A leucine on a loop, next to a phenylalanine and just past the end of a helix, marks the binding site on this target, a DUF559 domain-containing protein from the Rhizobium/Agrobacterium group. The binder is a helical minibinder of 64 residues. All structures and shifts in binding described here are computed, not measured.

Target sequence: MADHTGKKASKRHPGKTAQARRLRRDETDAEYRLWYELKSRRLNDFKFSRQVPLGPYIADFVCREKMLIVELDGSQHASSTHDRQRTLWLNTQGYAVLRFWNHEIFEELSQTLDTILVVLNTGTFLPDHPDRYSPALATGNRHQ

Starting binder: SRERAARQREMAEINAKLEVLYPEFQALMEEYKTAGPKIDKQINKVQRKLIKLYKRLRELKAAE

Computed backbone of the complex, before any changes:
Amino acid sequence: MADHTGKKASKRHPGKTAQARRLRRDETDAEYRLWYELKSRRLNDFKFSRQVPLGPYIADFVCREKMLIVELDGSQHASSTHDRQRTLWLNTQGYAVLRFWNHEIFEELSQTLDTILVVLNTGTFLPDHPDRYSPALATGNRHQ
Amino acid sequence: SRERAARQREMAEINAKLEVLYPEFQALMEEYKTAGPKIDKQINKVQRKLIKLYKRLRELKAAE
Repeated sequence: MADHTGKKASKRHPGKTAQARRLRRDETDAEYRLWYELKSRRLNDFKFSRQVPLGPYIADFVCREKMLIVELDGSQHASSTHDRQRTLWLNTQGYAVLRFWNHEIFEELSQTLDTILVVLNTGTFLPDHPDRYSPALATGNRHQ
Repeated sequence: SRERAARQREMAEINAKLEVLYPEFQALMEEYKTAGPKIDKQINKVQRKLIKLYKRLRELKAAE
């Protein structure tokens, strides 16, 4: 919220500033909570990198060996035109995209990790929600 | 230790089960491309088994 005109937004109402800090902390906590499980090959020896530049985008977590992107979302923005364009572009680059809500990281972390493992090991998934999993488009995969 | 050896035996049994389930899952996901939702129950049954096995494998590795 404060990033467009950043410095000016900091002069807002104190109660709203505290709420904004708490909301940003919750989003950051979800990212760090999942990263703790993915870092250092902790999830079944797969290597993940965090905050990875891919073309015009920055991906939350990437396993390059399996061409898998894992994304966290604090809202239902997956249906927006920009989100669909981003996802499609990533799919044309050979990446599958797997999405979880921030609250799932806090409330269903074990299930989140198990789902990630199925995709890492099998390369596919039958999603419970249309925004959960977007497979790579053909011919983008590398044999490395 | 005896505990570590027991965990490693269980992990080997899980991996053997995964070797059987993996081609079944891949075949179902290939069939899904044409059959669509009418085989969702079959796919979900196998997918739930995979999830449980990977969950157990992760728990065993965490105990090491």

That leucine is L126, and the binder's M29, Y32, D40, I43 and Q47 surround it. Binder Y22, F25 and Q26 meet target T122, while Y54, K55 and R58 lie along the target helix from S110 to T122. Each mutant is compared with the parent sequence, meaning the best design so far.

Would the binder bind better or worse after I to M at position 43? Far worse, the prediction says. Isoleucine, on the binder's second helix, rests against target L126. With the longer, more flexible methionine there is no reliable model of the complex, so contacts cannot explain the loss.

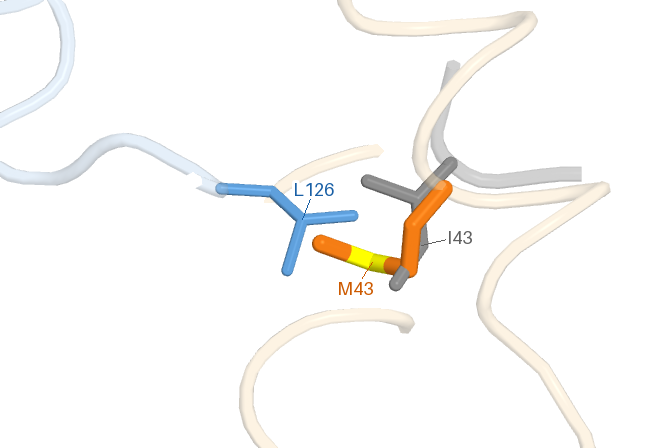
I to M at position 43 beside target L126, with the old side chain gray, the new one orange and target residues blue. Here and below, any dashes link polar atoms that lie close in one sampled model; the description keeps to bonds found in a majority of the models.

Is predicted binding increased, decreased or unchanged by I to L at position 43? Sharply decreased. Leucine still touches target L126, but binder D40 no longer does. Leucine branches farther from the backbone than isoleucine, which may fit poorly among these particular neighbors.

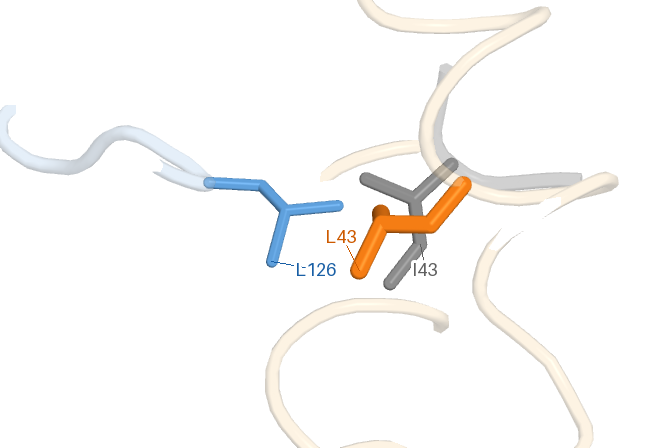
I to L at position 43, with target L126.

Do I to V at position 43 and N to R at position 44 make this binder stickier to the target? Yes, it is modelled as stickier, and both changes enter the parent sequence. Valine keeps the contact with target L126, though binder D40 loses it. Asparagine only grazed L126, whereas arginine lies against it and hydrogen bonds to the backbone of L126 and P127. That reach plausibly helps, but neither change is tested alone.

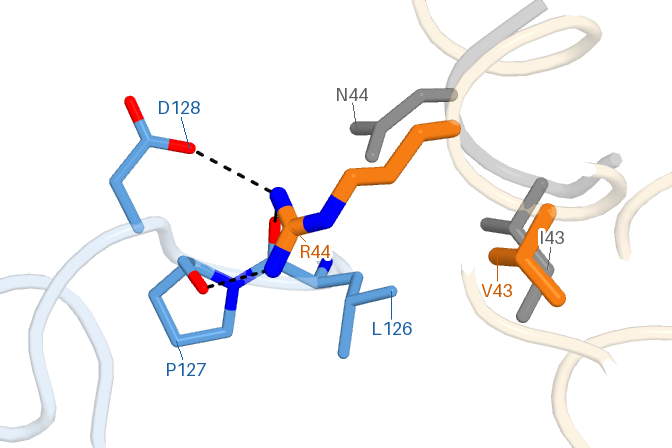
I to V at position 43 and N to R at position 44, with target L126, P127 and D128.

Would binding be better or worse after L to F at position 50? Worse, as computed. Leucine just brushes target V118 and T122, while phenylalanine presses on T122. The added contact does not explain the decline, though the ring may be too bulky here.

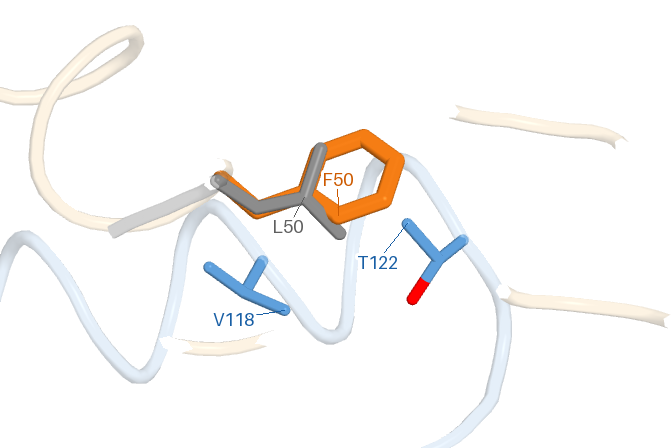
L to F at position 50, with target V118 and T122.

Does K to R at position 55 leave binding increased, decreased or unchanged? Essentially unchanged in the prediction, so lysine stays. Arginine keeps the contact with target D114 and adds a salt bridge, while binder I51 shifts from target V118 to D114. Pairing charges may barely repay the cost of removing their water.

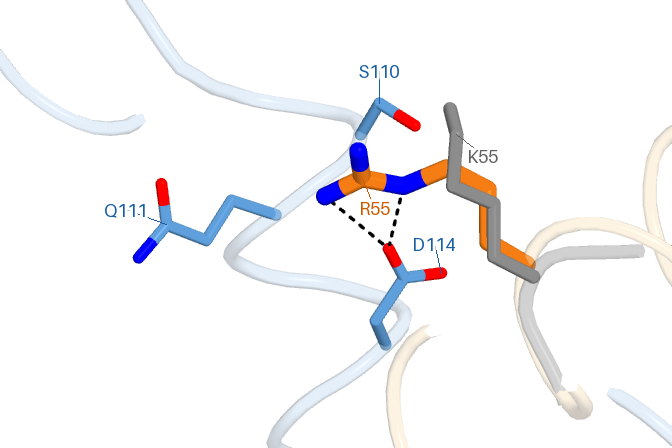
K to R at position 55, with target S110, Q111 and D114.

Do M to W at position 29 and K to T at position 61 make the binder stickier? No, it is predicted to be much less sticky. Tryptophan, on the first helix, covers target T124, F125 and L126 as methionine does, and adds a hydrogen bond to T124. Threonine gives up lysine's faint contact with target N44. The large ring may crowd the loop, but this pair alone cannot assign blame.

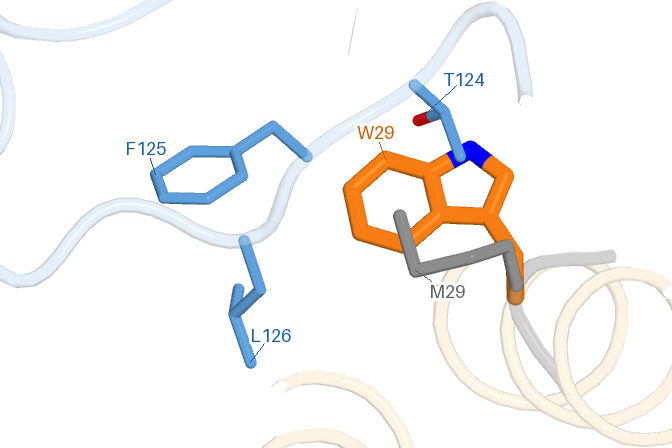
M to W at position 29, with target T124, F125 and L126.

Would the binder bind better or worse after K to H at position 55? Better, by prediction, and histidine is carried forward. Lysine simply leans on target D114; histidine also hydrogen bonds to it and to S110. A compact polar ring seems to suit this pair, even though binder I51 loses touch with target V118.

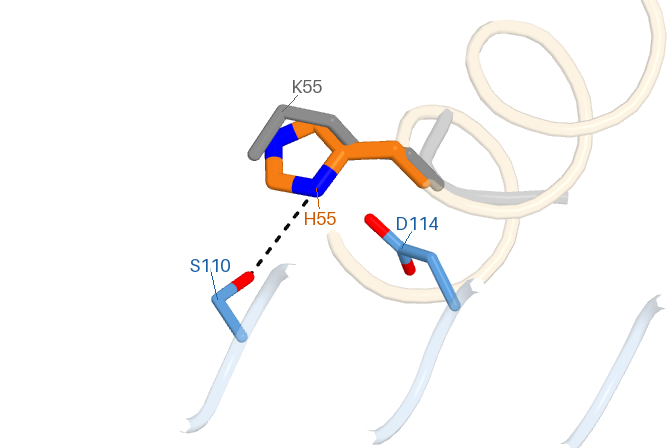
K to H at position 55, with target S110 and D114.

Is binding increased, decreased or unchanged by K to T at position 61 alone? Computed binding is about unchanged, and lysine remains. Its hydrogen bond to target N44, present in this parent sequence, disappears at little cost. This points to tryptophan as the likely problem in the earlier pair.

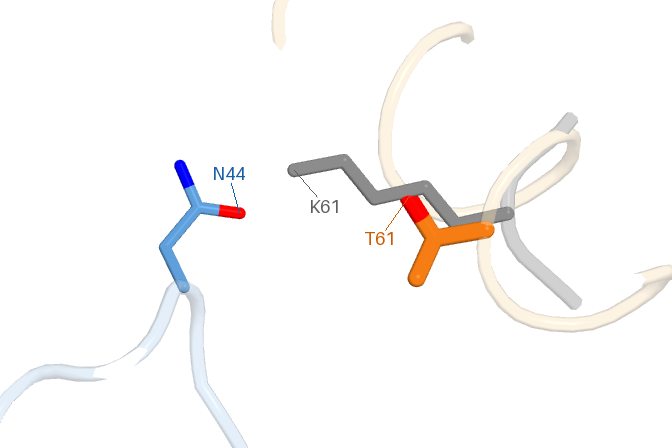
K to T at position 61, with target N44.

Do R to M at position 44 and Q to Y at position 47 make the binder stickier? No, far less sticky in the model. Both new side chains touch target L126, and tyrosine reaches V118 and hydrogen bonds to T115. However, both positions lose their hydrogen bonds to the target loop's backbone, which the new contacts apparently cannot replace.

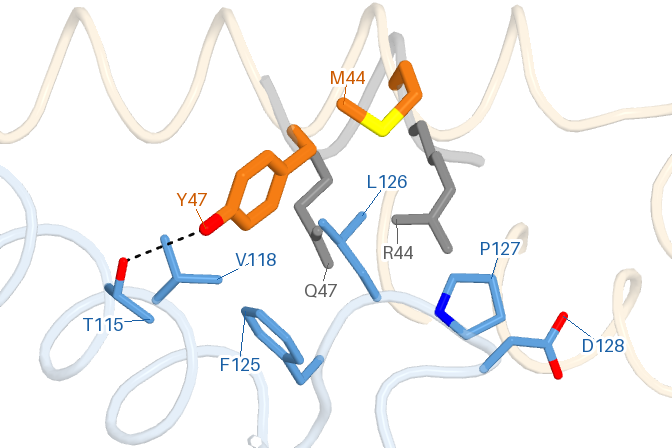
R to M at position 44 and Q to Y at position 47, with target T115, V118, F125, L126, P127 and D128.

Would binding be better or worse after Y to L at position 32? Neither, it is expected to be similar, so tyrosine stays. Leucine takes over the contact with target L126, suggesting that the ring is dispensable. Binder R44 loses its salt bridge to target D128 without evident harm.

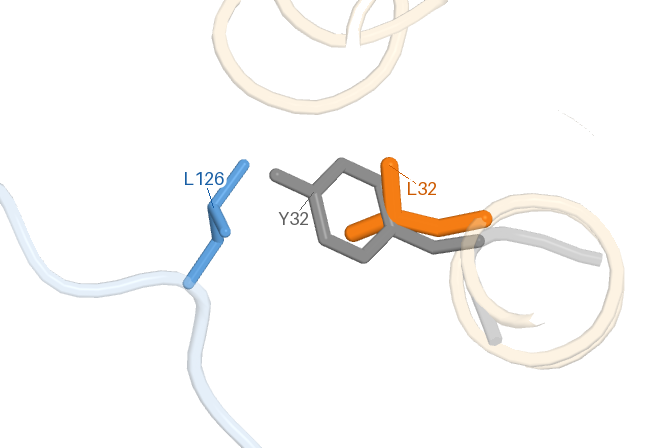
Y to L at position 32, with target L126.

Does Q to Y at position 47 alone leave binding increased, decreased or unchanged? Greatly decreased, as modelled. Tyrosine still meets target F125 and adds V118, but glutamine's hydrogen bond to the L126 backbone is gone. Binder R44 also loses its backbone bonds, and binder M29 parts from F125, so the ring probably disturbs how the whole loop sits.

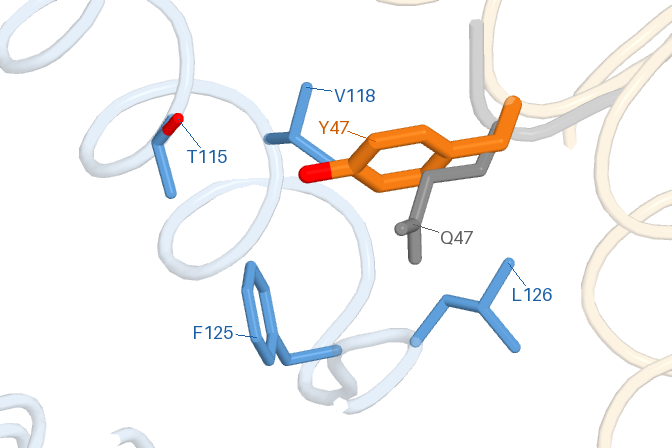
Q to Y at position 47, with target T115, V118, F125 and L126.

Does Y to T at position 22 make the binder stickier? Yes, it is predicted to be stickier, and threonine joins the parent sequence. Tyrosine lies against target N121 and T122, threonine against T122 only. The contacts do not explain the gain; perhaps a smaller residue sits more easily at the end of the target helix.

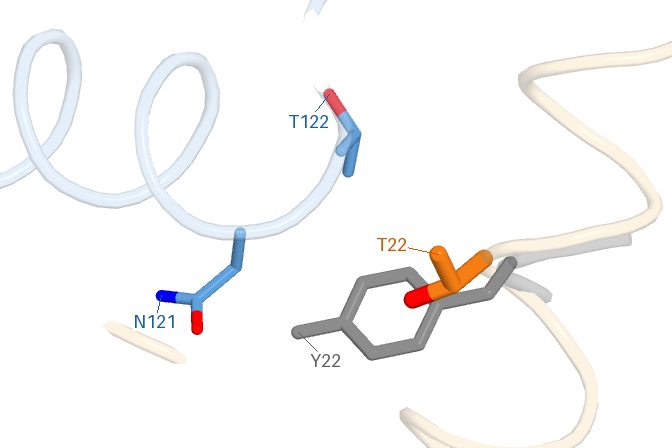
Y to T at position 22, with target N121 and T122.

Would the binder bind better or worse after R to Y at position 44? Neither, the prediction is similar, and arginine is retained. Tyrosine keeps the contact with target L126 and the hydrogen bond to the P127 backbone. That appears sufficient without the L126 backbone bond or the D128 salt bridge.

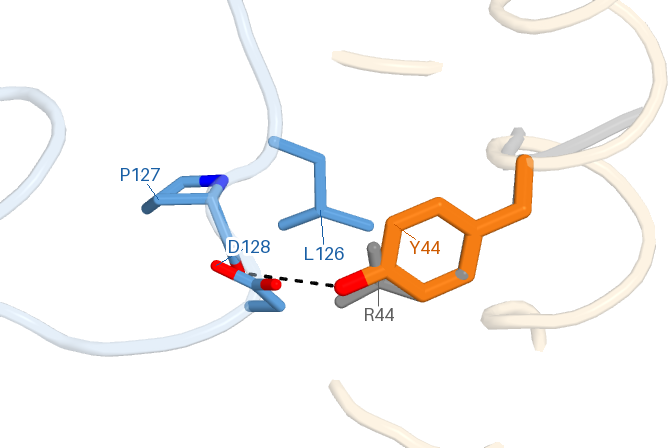
R to Y at position 44, with target L126, P127 and D128.

Is binding increased, decreased or unchanged by D to L at position 40 with V to L at position 43? Roughly unchanged, as computed, and neither is kept. Both leucines contact target L126, which aspartate hardly reached, while binder R44 loses its hold on L126 and P127. Gains may offset losses. Leucine at 43 was costly earlier, so its effect seems to depend on its neighbors.

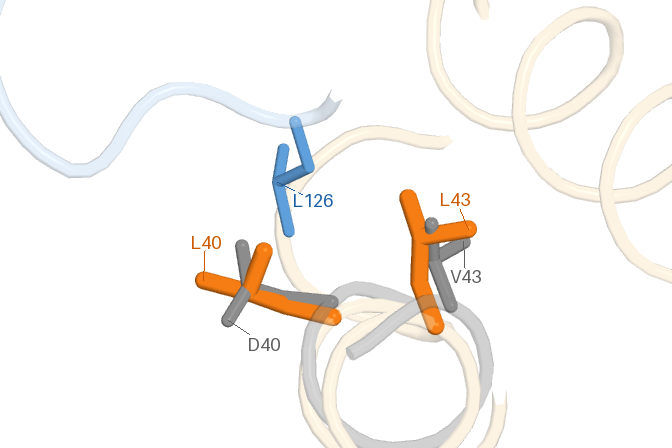
D to L at position 40 and V to L at position 43, with target L126.

Do Y to E at position 32 and R to F at position 44 make the binder stickier? No, about equally sticky in the model, so the parent sequence stands. Glutamate largely gives up tyrosine's contact with target L126, while binder D40 gains one. Phenylalanine spreads over target L126, P127 and D128, possibly making up for arginine's polar bonds.

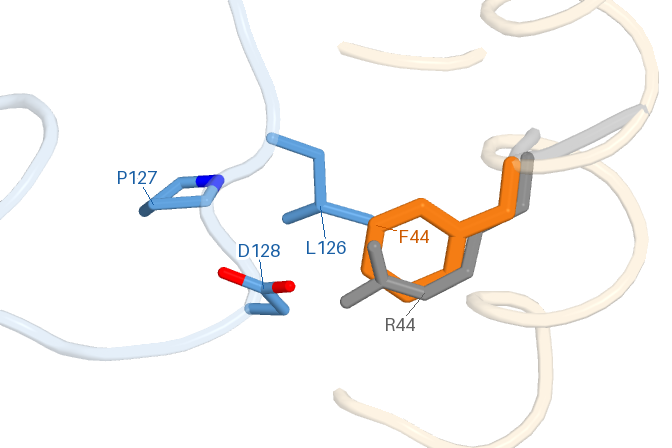
R to F at position 44, with target L126, P127 and D128.

Would binding be better or worse after H to F at position 55 and K to R at position 61? Neither, it is expected to be similar, and the mutant is set aside. Phenylalanine lacks histidine's side-chain hydrogen bonds but rests on target S110, and its backbone bonds to D114. Arginine scarcely reaches target N44, lysine's partner. A ring's shape may matter at 55 as much as its polarity.

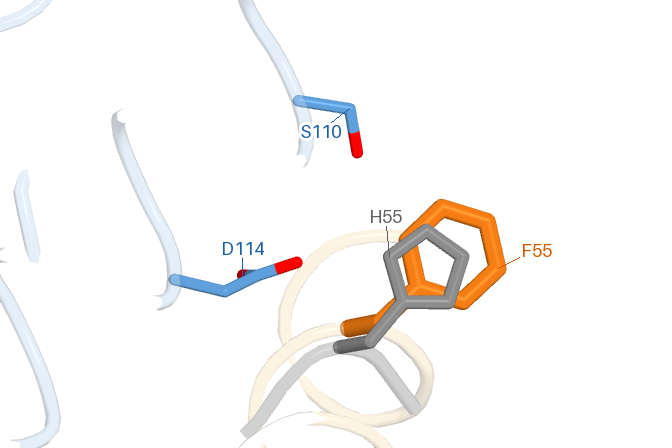
H to F at position 55, with target S110 and D114.

Does Q to L at position 26 leave binding increased, decreased or unchanged? Predicted binding is about unchanged, and glutamine stays. Leucine trades a hydrogen bond to the backbone of target T122 for packing against that residue. Binder T22 loses its contact, and Y54 and K61 lose hydrogen bonds, apparently at little net cost.

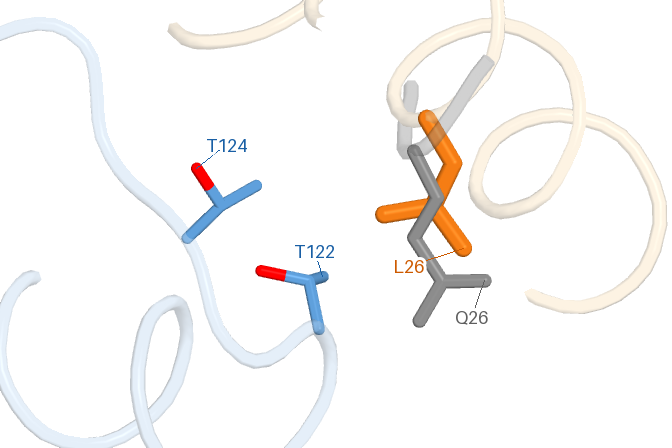
Q to L at position 26, with target T122 and T124.

The best design overall carries Y to T at position 22, I to V at position 43, N to R at position 44 and K to H at position 55. It is predicted to bind far better than the start, with a confidently modelled interface.

Final binder: SRERAARQREMAEINAKLEVLTPEFQALMEEYKTAGPKIDKQVRKVQRKLIKLYHRLRELKAAE

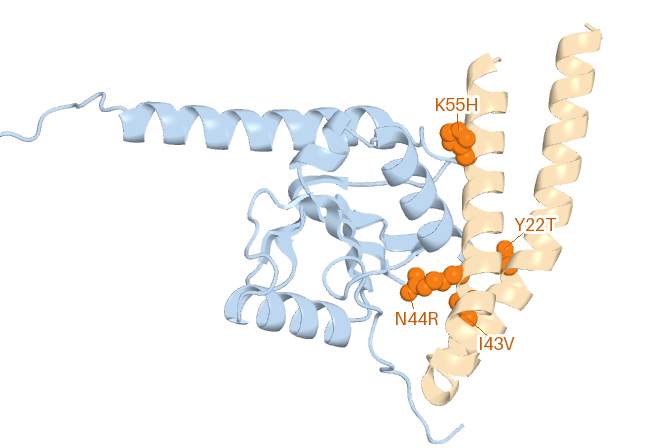
The final complex, with the target pale blue, the binder pale orange and side chains that differ from the start as orange spheres.

At the target loop, the predictions favor nonpolar contact with L126 from binder M29, V43 and tyrosine or leucine at 32, together with hydrogen bonds to the loop's backbone from Q47 and R44. An aromatic residue at 44 does about as well. Along the target helix, they favor a small threonine at 22 beside T122, and histidine over lysine at 55 facing S110 and D114. Binder F25, Y54 and R58 also carry the modelled interface, though they are never varied, while positions 26 and 61 tolerate the replacements tried. The predictions argue against tyrosine at 47, phenylalanine at 50, probably tryptophan at 29 and, among the starting neighbors, methionine or leucine at 43.